Biochemist: A tyrosine on a strand, with acidic side chains nearby, marks this site on the biphenyl dioxygenase ferredoxin subunit. The binder is an antibody Fv.

The target sequence is: MPEYFACTVDEVAPGDVHAVGIDIPGKPLPLAVALVHAETGNWFAVDNRCSHGRFKLAEGYVDGETLECTRHGSAFDLHTGQPLNPPASAPVKTYQVRVDGDDVYITVN

The starting Fv is: VH: EVQLVQSGAEVKKPGSSVKVSCKASGYTLGGLRIHWVRQAPGQGLEWIGEIFLETGRAKYNQKFKDRATLTVDKSTSTAYMELSSLRSEDTAVYYCARLPSGKNTEGLRVWGQGTLVTVSS VL: DIQMTQSPSSVSASVGDRVTITCKASQSILSWFAWYQQKPGKSPKLLIYKAGNLASGVPSRFSDSGSGTDFTLTISSLQPEDFATYFCQQYFLAPWTFGGGTKVEIK

Co-folded model of the target and the binder:
């Protein structure tokens, strides 16, 4: 189970979200991840692509442990990736996050 | 570059409401957050809340949650702050301000000119 | 809420003096910290953000130091246009909070 360095804890304030590109060996493009530092102190990572492909979830609004897409108004539970309201009907992919000292890692797969 | 232009000064009686406008110009609306901050005469700065212009989602300082309402009119790129049940201690200059490109990293770089609200009995 | 305790409340200084203003957060805010300058009748002006980053157009005589809870603004050689009130601010956790201000006055 590969882990990747995403950022340091000082790069994302609580209540905010940051776009991270993860270079996966053998892939032509970085994996686009929306990395969330919740106001609760917990960290979350989801796929950065909104379901329509045009908008990035890292441009969204963090409220508690949810992330809202700015263009469609759908919010997602960051623990599960499940949509909390229409128009989204499918979950977003989540990645596990581990914080080690000042370093934030994500697990892909 | 974004400019923030606020509505003019207001004189209000205790118990009434005030609605201050903040028009954003010269910039795309995506990711823009408007913060509201007030300053009583001779005093420091007090954060009221923030609103995301694209969606109208708002967060409030708990101190103001019951009396403050932040709204947007996306078609005119205008944010509004309404404060109800006014008291004399609400006399202050009310500012709107924003971060560049919606990111928190750069502080409140752009400020409106301020709106003096005077509450007199 | 994170309290920002700023000192001194006022400084009497001459042109050319080195001026130091301190701010203490009630808990760690890492580097999510800013300094503002305000002149009478004007809006606040951002000087320094994310602790250590000088805002565009701000003279290099302004600097800060610190992280975590203790922060310092330094004006290395005070100029006539620097007589103003200075505020620190944390933007780590909502509600965002400001220091009480330091008025820098001509001696």

How do they meet?

Structural biologist: Every structure and outcome here is a model's prediction, plausible but not verified by measurement. Numbering is sequential along each chain; H: and L: mark the antibody's heavy and light chains, and unprefixed residues are the target's. CDR-H2 covers that tyrosine, Tyr61, while H:Arg33 and H:Asn104 meet Asp16. The light chain lies along Asp10 to Pro14. Each mutant is compared with its parent, the best design so far.

Biochemist: What does L:p.Lys50Gly do?

Structural biologist: Predicted affinity falls sharply. In CDR-L2, L:Lys50 forms a salt bridge with the helical Asp10 and hydrogen-bonds to its backbone. Glycine has no side chain for either job, which may be why the mutant cannot be placed reliably.

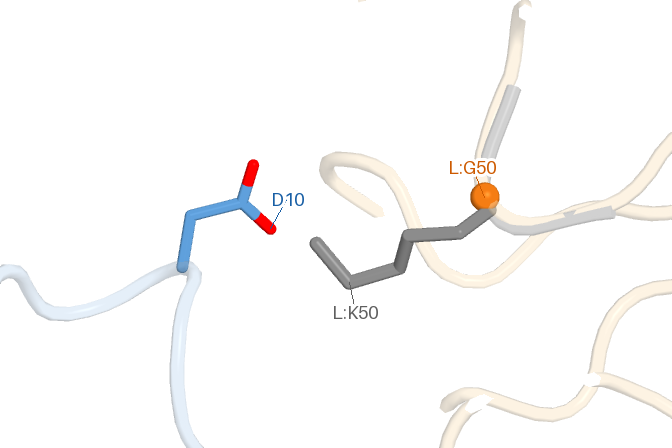
L:p.Lys50Gly beside Asp10, laid onto the parent's pose, with the old side chain gray, the new residue orange and the target blue. Throughout, dashed lines are the polar contacts of just the one model drawn; a bond that most other predictions lack is treated as absent in the text.

Biochemist: And H:p.Glu54Arg/H:p.Ala58Leu, in CDR-H2?

Structural biologist: The pair is expected to hurt. In the parent, H:Glu54 forms a salt bridge with Arg71, and H:Ala58 only grazes Tyr61. Arginine facing arginine could repel, but the mutant's position is uncertain and the leucine may contribute too.

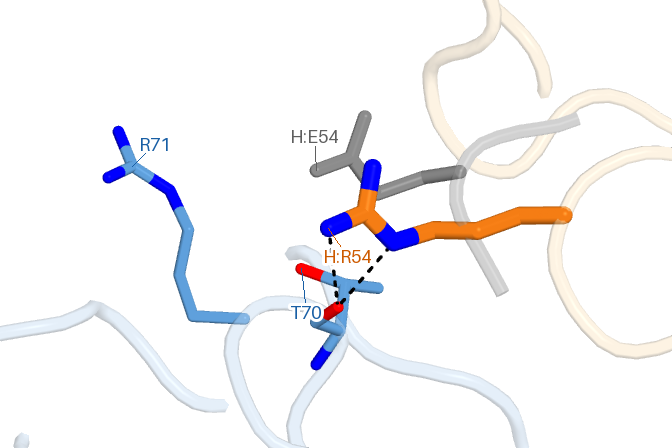
H:p.Glu54Arg with Thr70 and Arg71.

Biochemist: What about H:p.Arg57Tyr, in the same loop?

Structural biologist: It is predicted to be harmless, with no gain, so the parent stays. Tyrosine still lies against Tyr61 but gives up arginine's salt bridges to Asp63 and Glu68. Elsewhere, packing on Thr70 and the H:Lys59 bridge to Glu39 disappear, while H:Thr55 hydrogen-bonds to Tyr61 and L:Leu93 meets Glu39. These changes may offset each other.

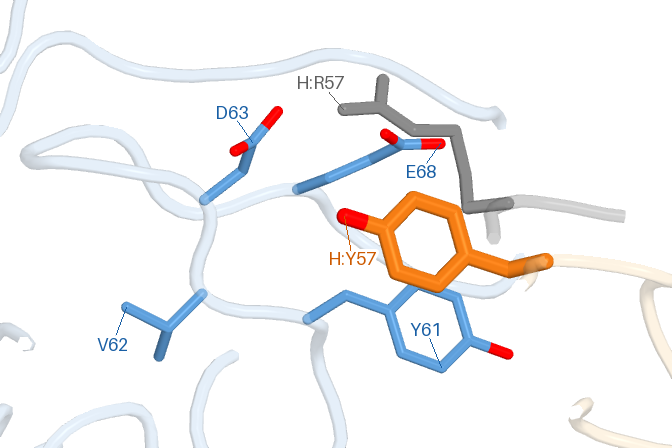
H:p.Arg57Tyr with Tyr61, Val62, Asp63 and Glu68.

Biochemist: How does L:p.Leu30Glu fare?

Structural biologist: It is expected to be a much weaker binder. L:Leu30, in CDR-L1, rests against Asp10, so glutamate would put acid beside acid. Repulsion is a reasonable inference, though no dependable arrangement emerges to show it.

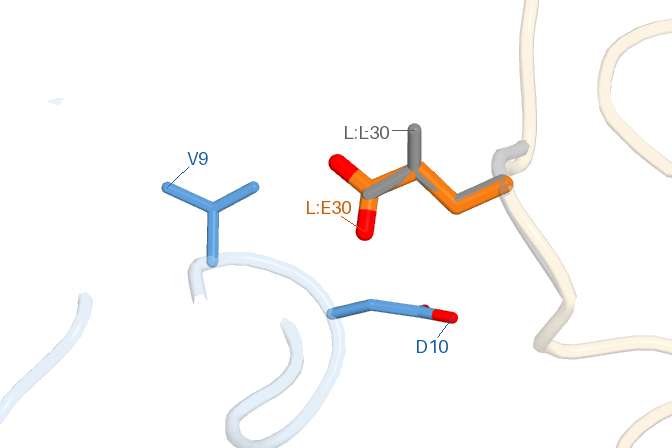
L:p.Leu30Glu laid onto the parent's pose, beside Val9 and Asp10.

Biochemist: What happens with H:p.Phe52Leu?

Structural biologist: It ranks lower. This CDR-H2 ring spans Tyr61 and Thr70. The smaller, nonplanar leucine probably covers that surface less well, although the model leaves its placement unresolved.

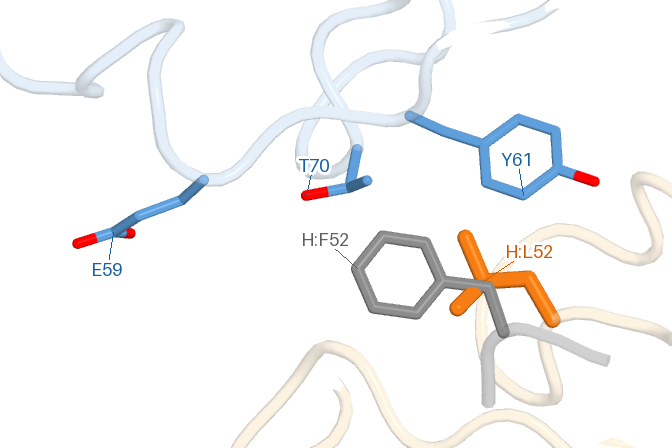
H:p.Phe52Leu with Glu59, Tyr61 and Thr70.

Biochemist: And L:p.Leu30Ile?

Structural biologist: Predicted affinity falls. Isoleucine is also hydrophobic, but it branches closer to the backbone and may fit less easily where leucine meets Asp10. Without a trustworthy structure for the mutant, that remains a guess.

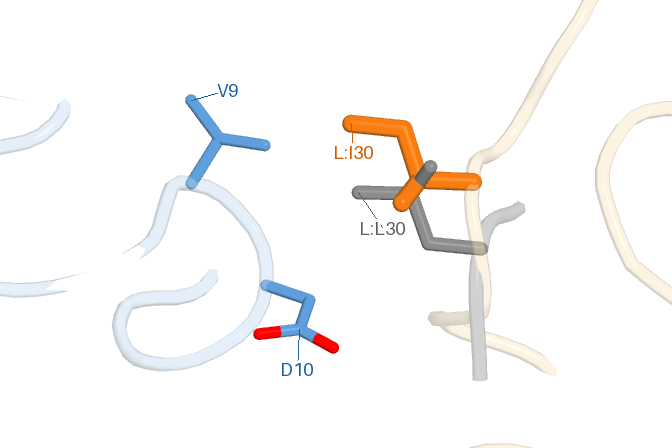
L:p.Leu30Ile beside Val9 and Asp10.

Biochemist: What does L:p.Phe92Tyr do in CDR-L3?

Structural biologist: It is expected to help, and this mutant becomes the parent. Phenylalanine lies against Pro14, whereas tyrosine reaches Ala13 as well. Aromatic rings pair well with proline, and wider coverage of this target loop probably explains the gain.

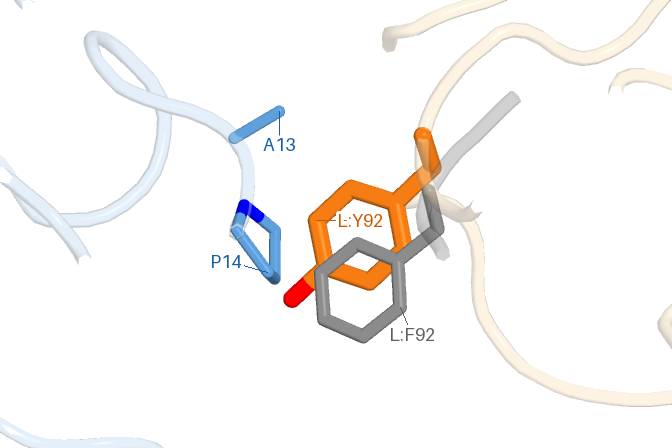
L:p.Phe92Tyr with Ala13 and Pro14.

Biochemist: How about H:p.Ser101Phe/L:p.Tyr92Trp?

Structural biologist: Predicted affinity rises, and both substitutions carry forward. Tryptophan keeps Ala13 and Pro14 and extends to His37 on a strand. Neither serine nor phenylalanine at H:101, in CDR-H3, touches the target consistently. Other heavy-chain contacts rearrange: H:Glu50 gains a hydrogen bond to Tyr61, for example, and H:Thr55 leaves Thr70 and bonds to Glu68. The larger ring is a tempting explanation, but the substitutions cannot be credited separately.

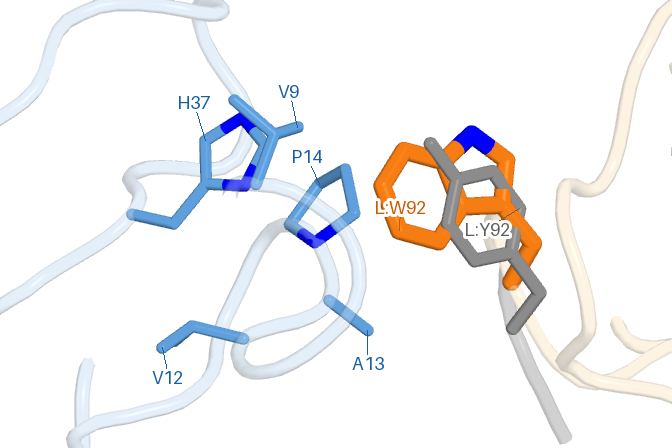
L:p.Tyr92Trp with Val9, Val12, Ala13, Pro14 and His37.

Biochemist: And L:p.Trp92Ser?

Structural biologist: It ranks far lower. Serine loses the packing across Ala13, Pro14 and His37, merely brushing Pro14 and Glu39. The antibody shifts, and despite some new CDR-H2 packing, H:Lys59 loses Tyr61 and the Val62 backbone. A large ring here seems to help seat the whole Fv.

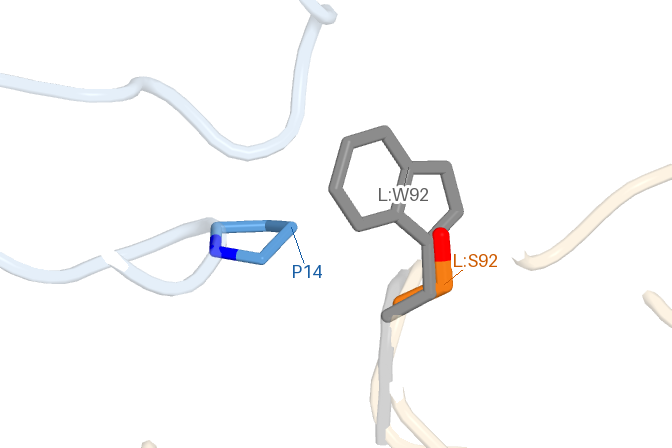
L:p.Trp92Ser near Pro14, with the parent laid onto the mutant's pose.

Biochemist: What comes of H:p.Arg57Glu?

Structural biologist: It is predicted to be very harmful. Glutamate still touches Tyr61, but places negative charge near Asp63 and Glu68, arginine's former salt-bridge partners. The H:Glu50 hydrogen bond to Tyr61 also goes. Since tyrosine is tolerated here in the starting design, repulsion probably matters more than the missing bridges.

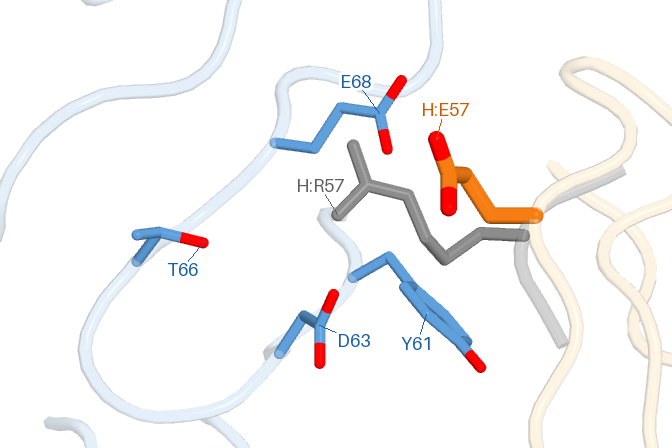
H:p.Arg57Glu with Tyr61, Asp63, Thr66 and Glu68.

Biochemist: What about H:p.Asn104Val/L:p.Trp92Tyr?

Structural biologist: Predicted affinity falls steeply. Valine in CDR-H3 stays against Asp16 but cannot donate asparagine's hydrogen bond. Tyrosine keeps Ala13 and Pro14 without reaching His37, and H:Glu50 loses its bond to Tyr61. A nonpolar group beside a carboxylate could be costly, as could the smaller ring; their shares are unknown.

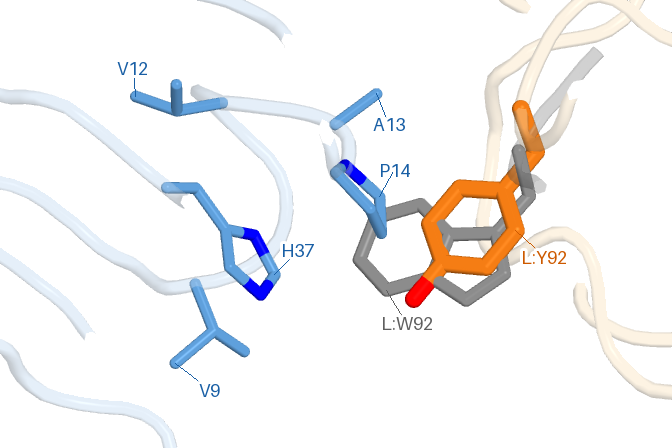
L:p.Trp92Tyr with Val9, Val12, Ala13, Pro14 and His37.

Biochemist: And H:p.Thr55Leu, in CDR-H2?

Structural biologist: This mutant is expected to be a stronger binder and becomes the parent. Leucine gives up threonine's hydrogen bond to Glu68 but lies across both Glu68 and Thr70, and H:Glu54 now meets Thr70 too. That packing apparently outweighs further losses: the H:Arg33 and H:Glu50 contacts with Tyr61, and the H:Arg57 bridge to Asp63.

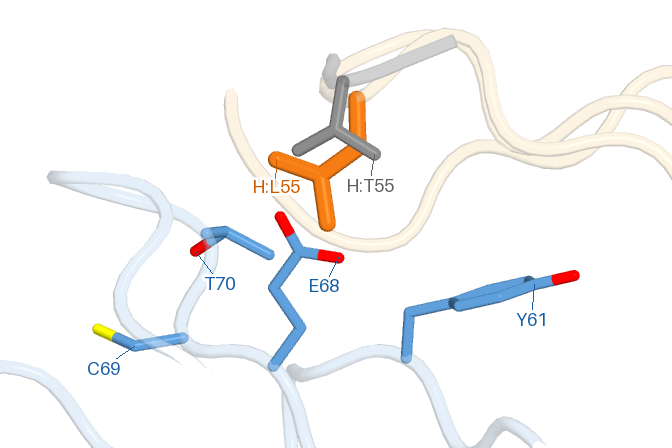
H:p.Thr55Leu with Tyr61, Glu68, Cys69 and Thr70.

Biochemist: How does H:p.Glu54Thr/L:p.Ser31Arg compare?

Structural biologist: It ranks lower. Threonine scarcely reaches Thr70, where glutamate packs. In CDR-L1, arginine makes a salt bridge to Asp10 in place of serine's backbone and side-chain hydrogen bonds. Charge pairing need not beat well-placed hydrogen bonds, but either substitution could be responsible.

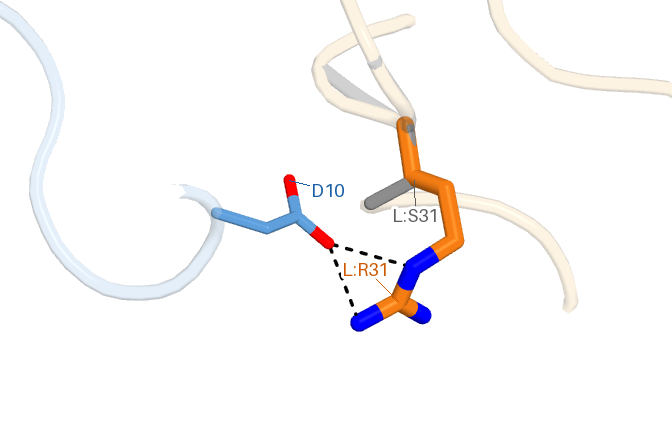
L:p.Ser31Arg beside Asp10.

Biochemist: What does L:p.Leu30Tyr do?

Structural biologist: Predicted affinity is about unchanged, and leucine stays. Tyrosine preserves this parent's packing against Val9 and Asp10 and adds a hydrogen bond to Asp102. That bond may simply repay the cost of displacing water.

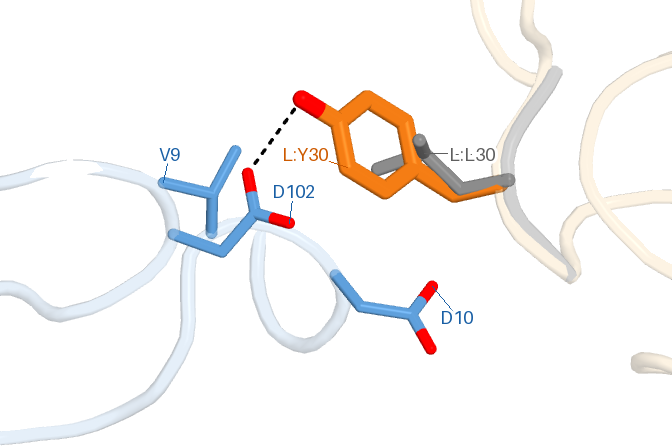
L:p.Leu30Tyr with Val9, Asp10 and Asp102.

Biochemist: And L:p.Leu30His?

Structural biologist: It ranks level with the parent, which is retained. Histidine only skims Val9 and Asp10, and L:Trp32 loses a hydrogen bond to Asp10. The contacts do not explain why this carries no evident cost.

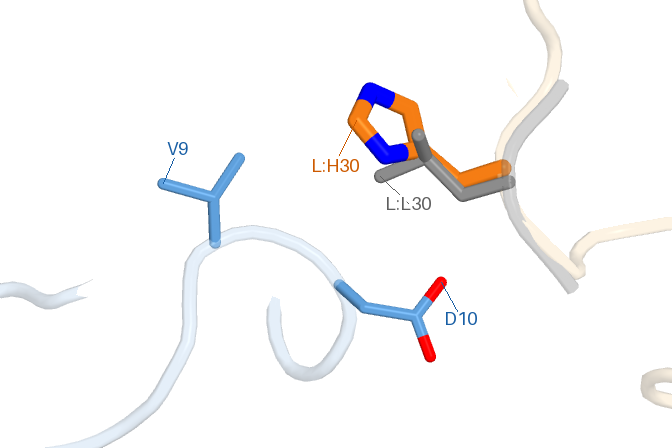
L:p.Leu30His beside Val9 and Asp10.

Biochemist: What happens with H:p.Leu55Phe?

Structural biologist: It is expected to hurt. Phenylalanine keeps Thr70 but loses leucine's contact with Glu68, and H:Glu54 comes away from Thr70. The rigid ring seems a poorer match for this surface than leucine's smaller, branched side chain.

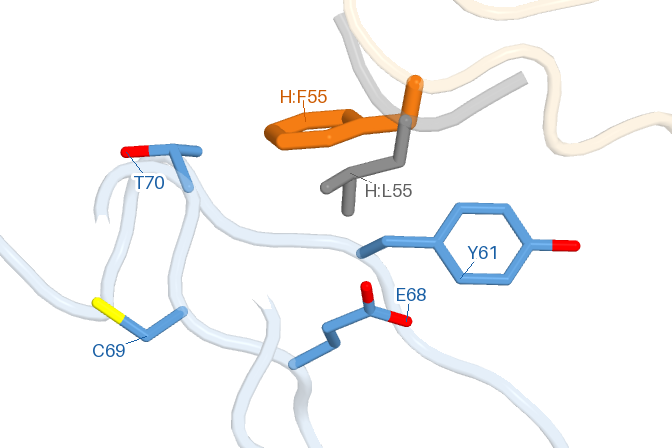
H:p.Leu55Phe with Tyr61, Glu68, Cys69 and Thr70.

Biochemist: Which design ranks highest overall?

Structural biologist: The one carrying H:p.Thr55Leu/H:p.Ser101Phe/L:p.Phe92Trp. It ranks far higher than the start, and its interface is predicted with confidence.

Its sequence is: VH: EVQLVQSGAEVKKPGSSVKVSCKASGYTLGGLRIHWVRQAPGQGLEWIGEIFLELGRAKYNQKFKDRATLTVDKSTSTAYMELSSLRSEDTAVYYCARLPFGKNTEGLRVWGQGTLVTVSS VL: DIQMTQSPSSVSASVGDRVTITCKASQSILSWFAWYQQKPGKSPKLLIYKAGNLASGVPSRFSDSGSGTDFTLTISSLQPEDFATYFCQQYWLAPWTFGGGTKVEIK

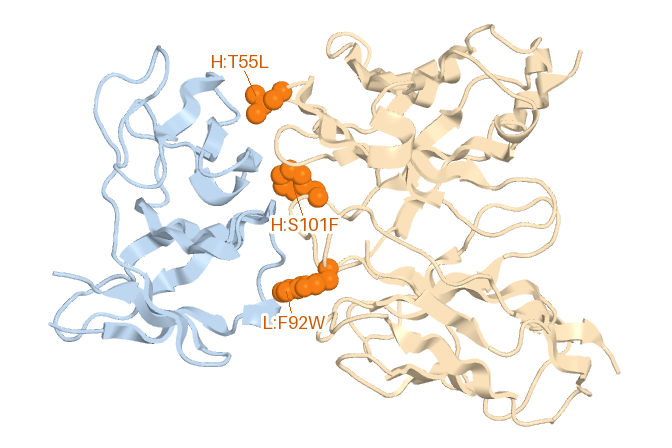
The whole final complex, with the target pale blue, the binder pale orange and side chains that differ from the start as orange spheres.

Biochemist: So what does this target want from a binder?

Structural biologist: On the light chain, the predictions favor a large aromatic at L:92 over Ala13 and Pro14, with tryptophan also reaching His37. Around Asp10 they favor positive charge at L:Lys50, alongside hydrogen bonds from L:Ser31 and L:Trp32. Leucine, tyrosine and histidine serve about equally at L:30.

On the heavy chain, they favor phenylalanine at H:52 across Tyr61 and Thr70, leucine at H:55 across Glu68 and Thr70, and arginine or tyrosine at H:57. The best design also pairs H:Arg33 with Asp16 and H:Lys59 with Glu39, and retains H:Glu54 and H:Asn104, though none of these is varied alone.

Above all, the predictions argue against acidic side chains at L:30 and H:57, which face target carboxylates, and against shrinking L:50 to glycine or L:92 to serine. Shape counts too: isoleucine at L:30, leucine at H:52 and phenylalanine at H:55 are all hydrophobic, yet each ranks below the hydrophobic residue it replaces.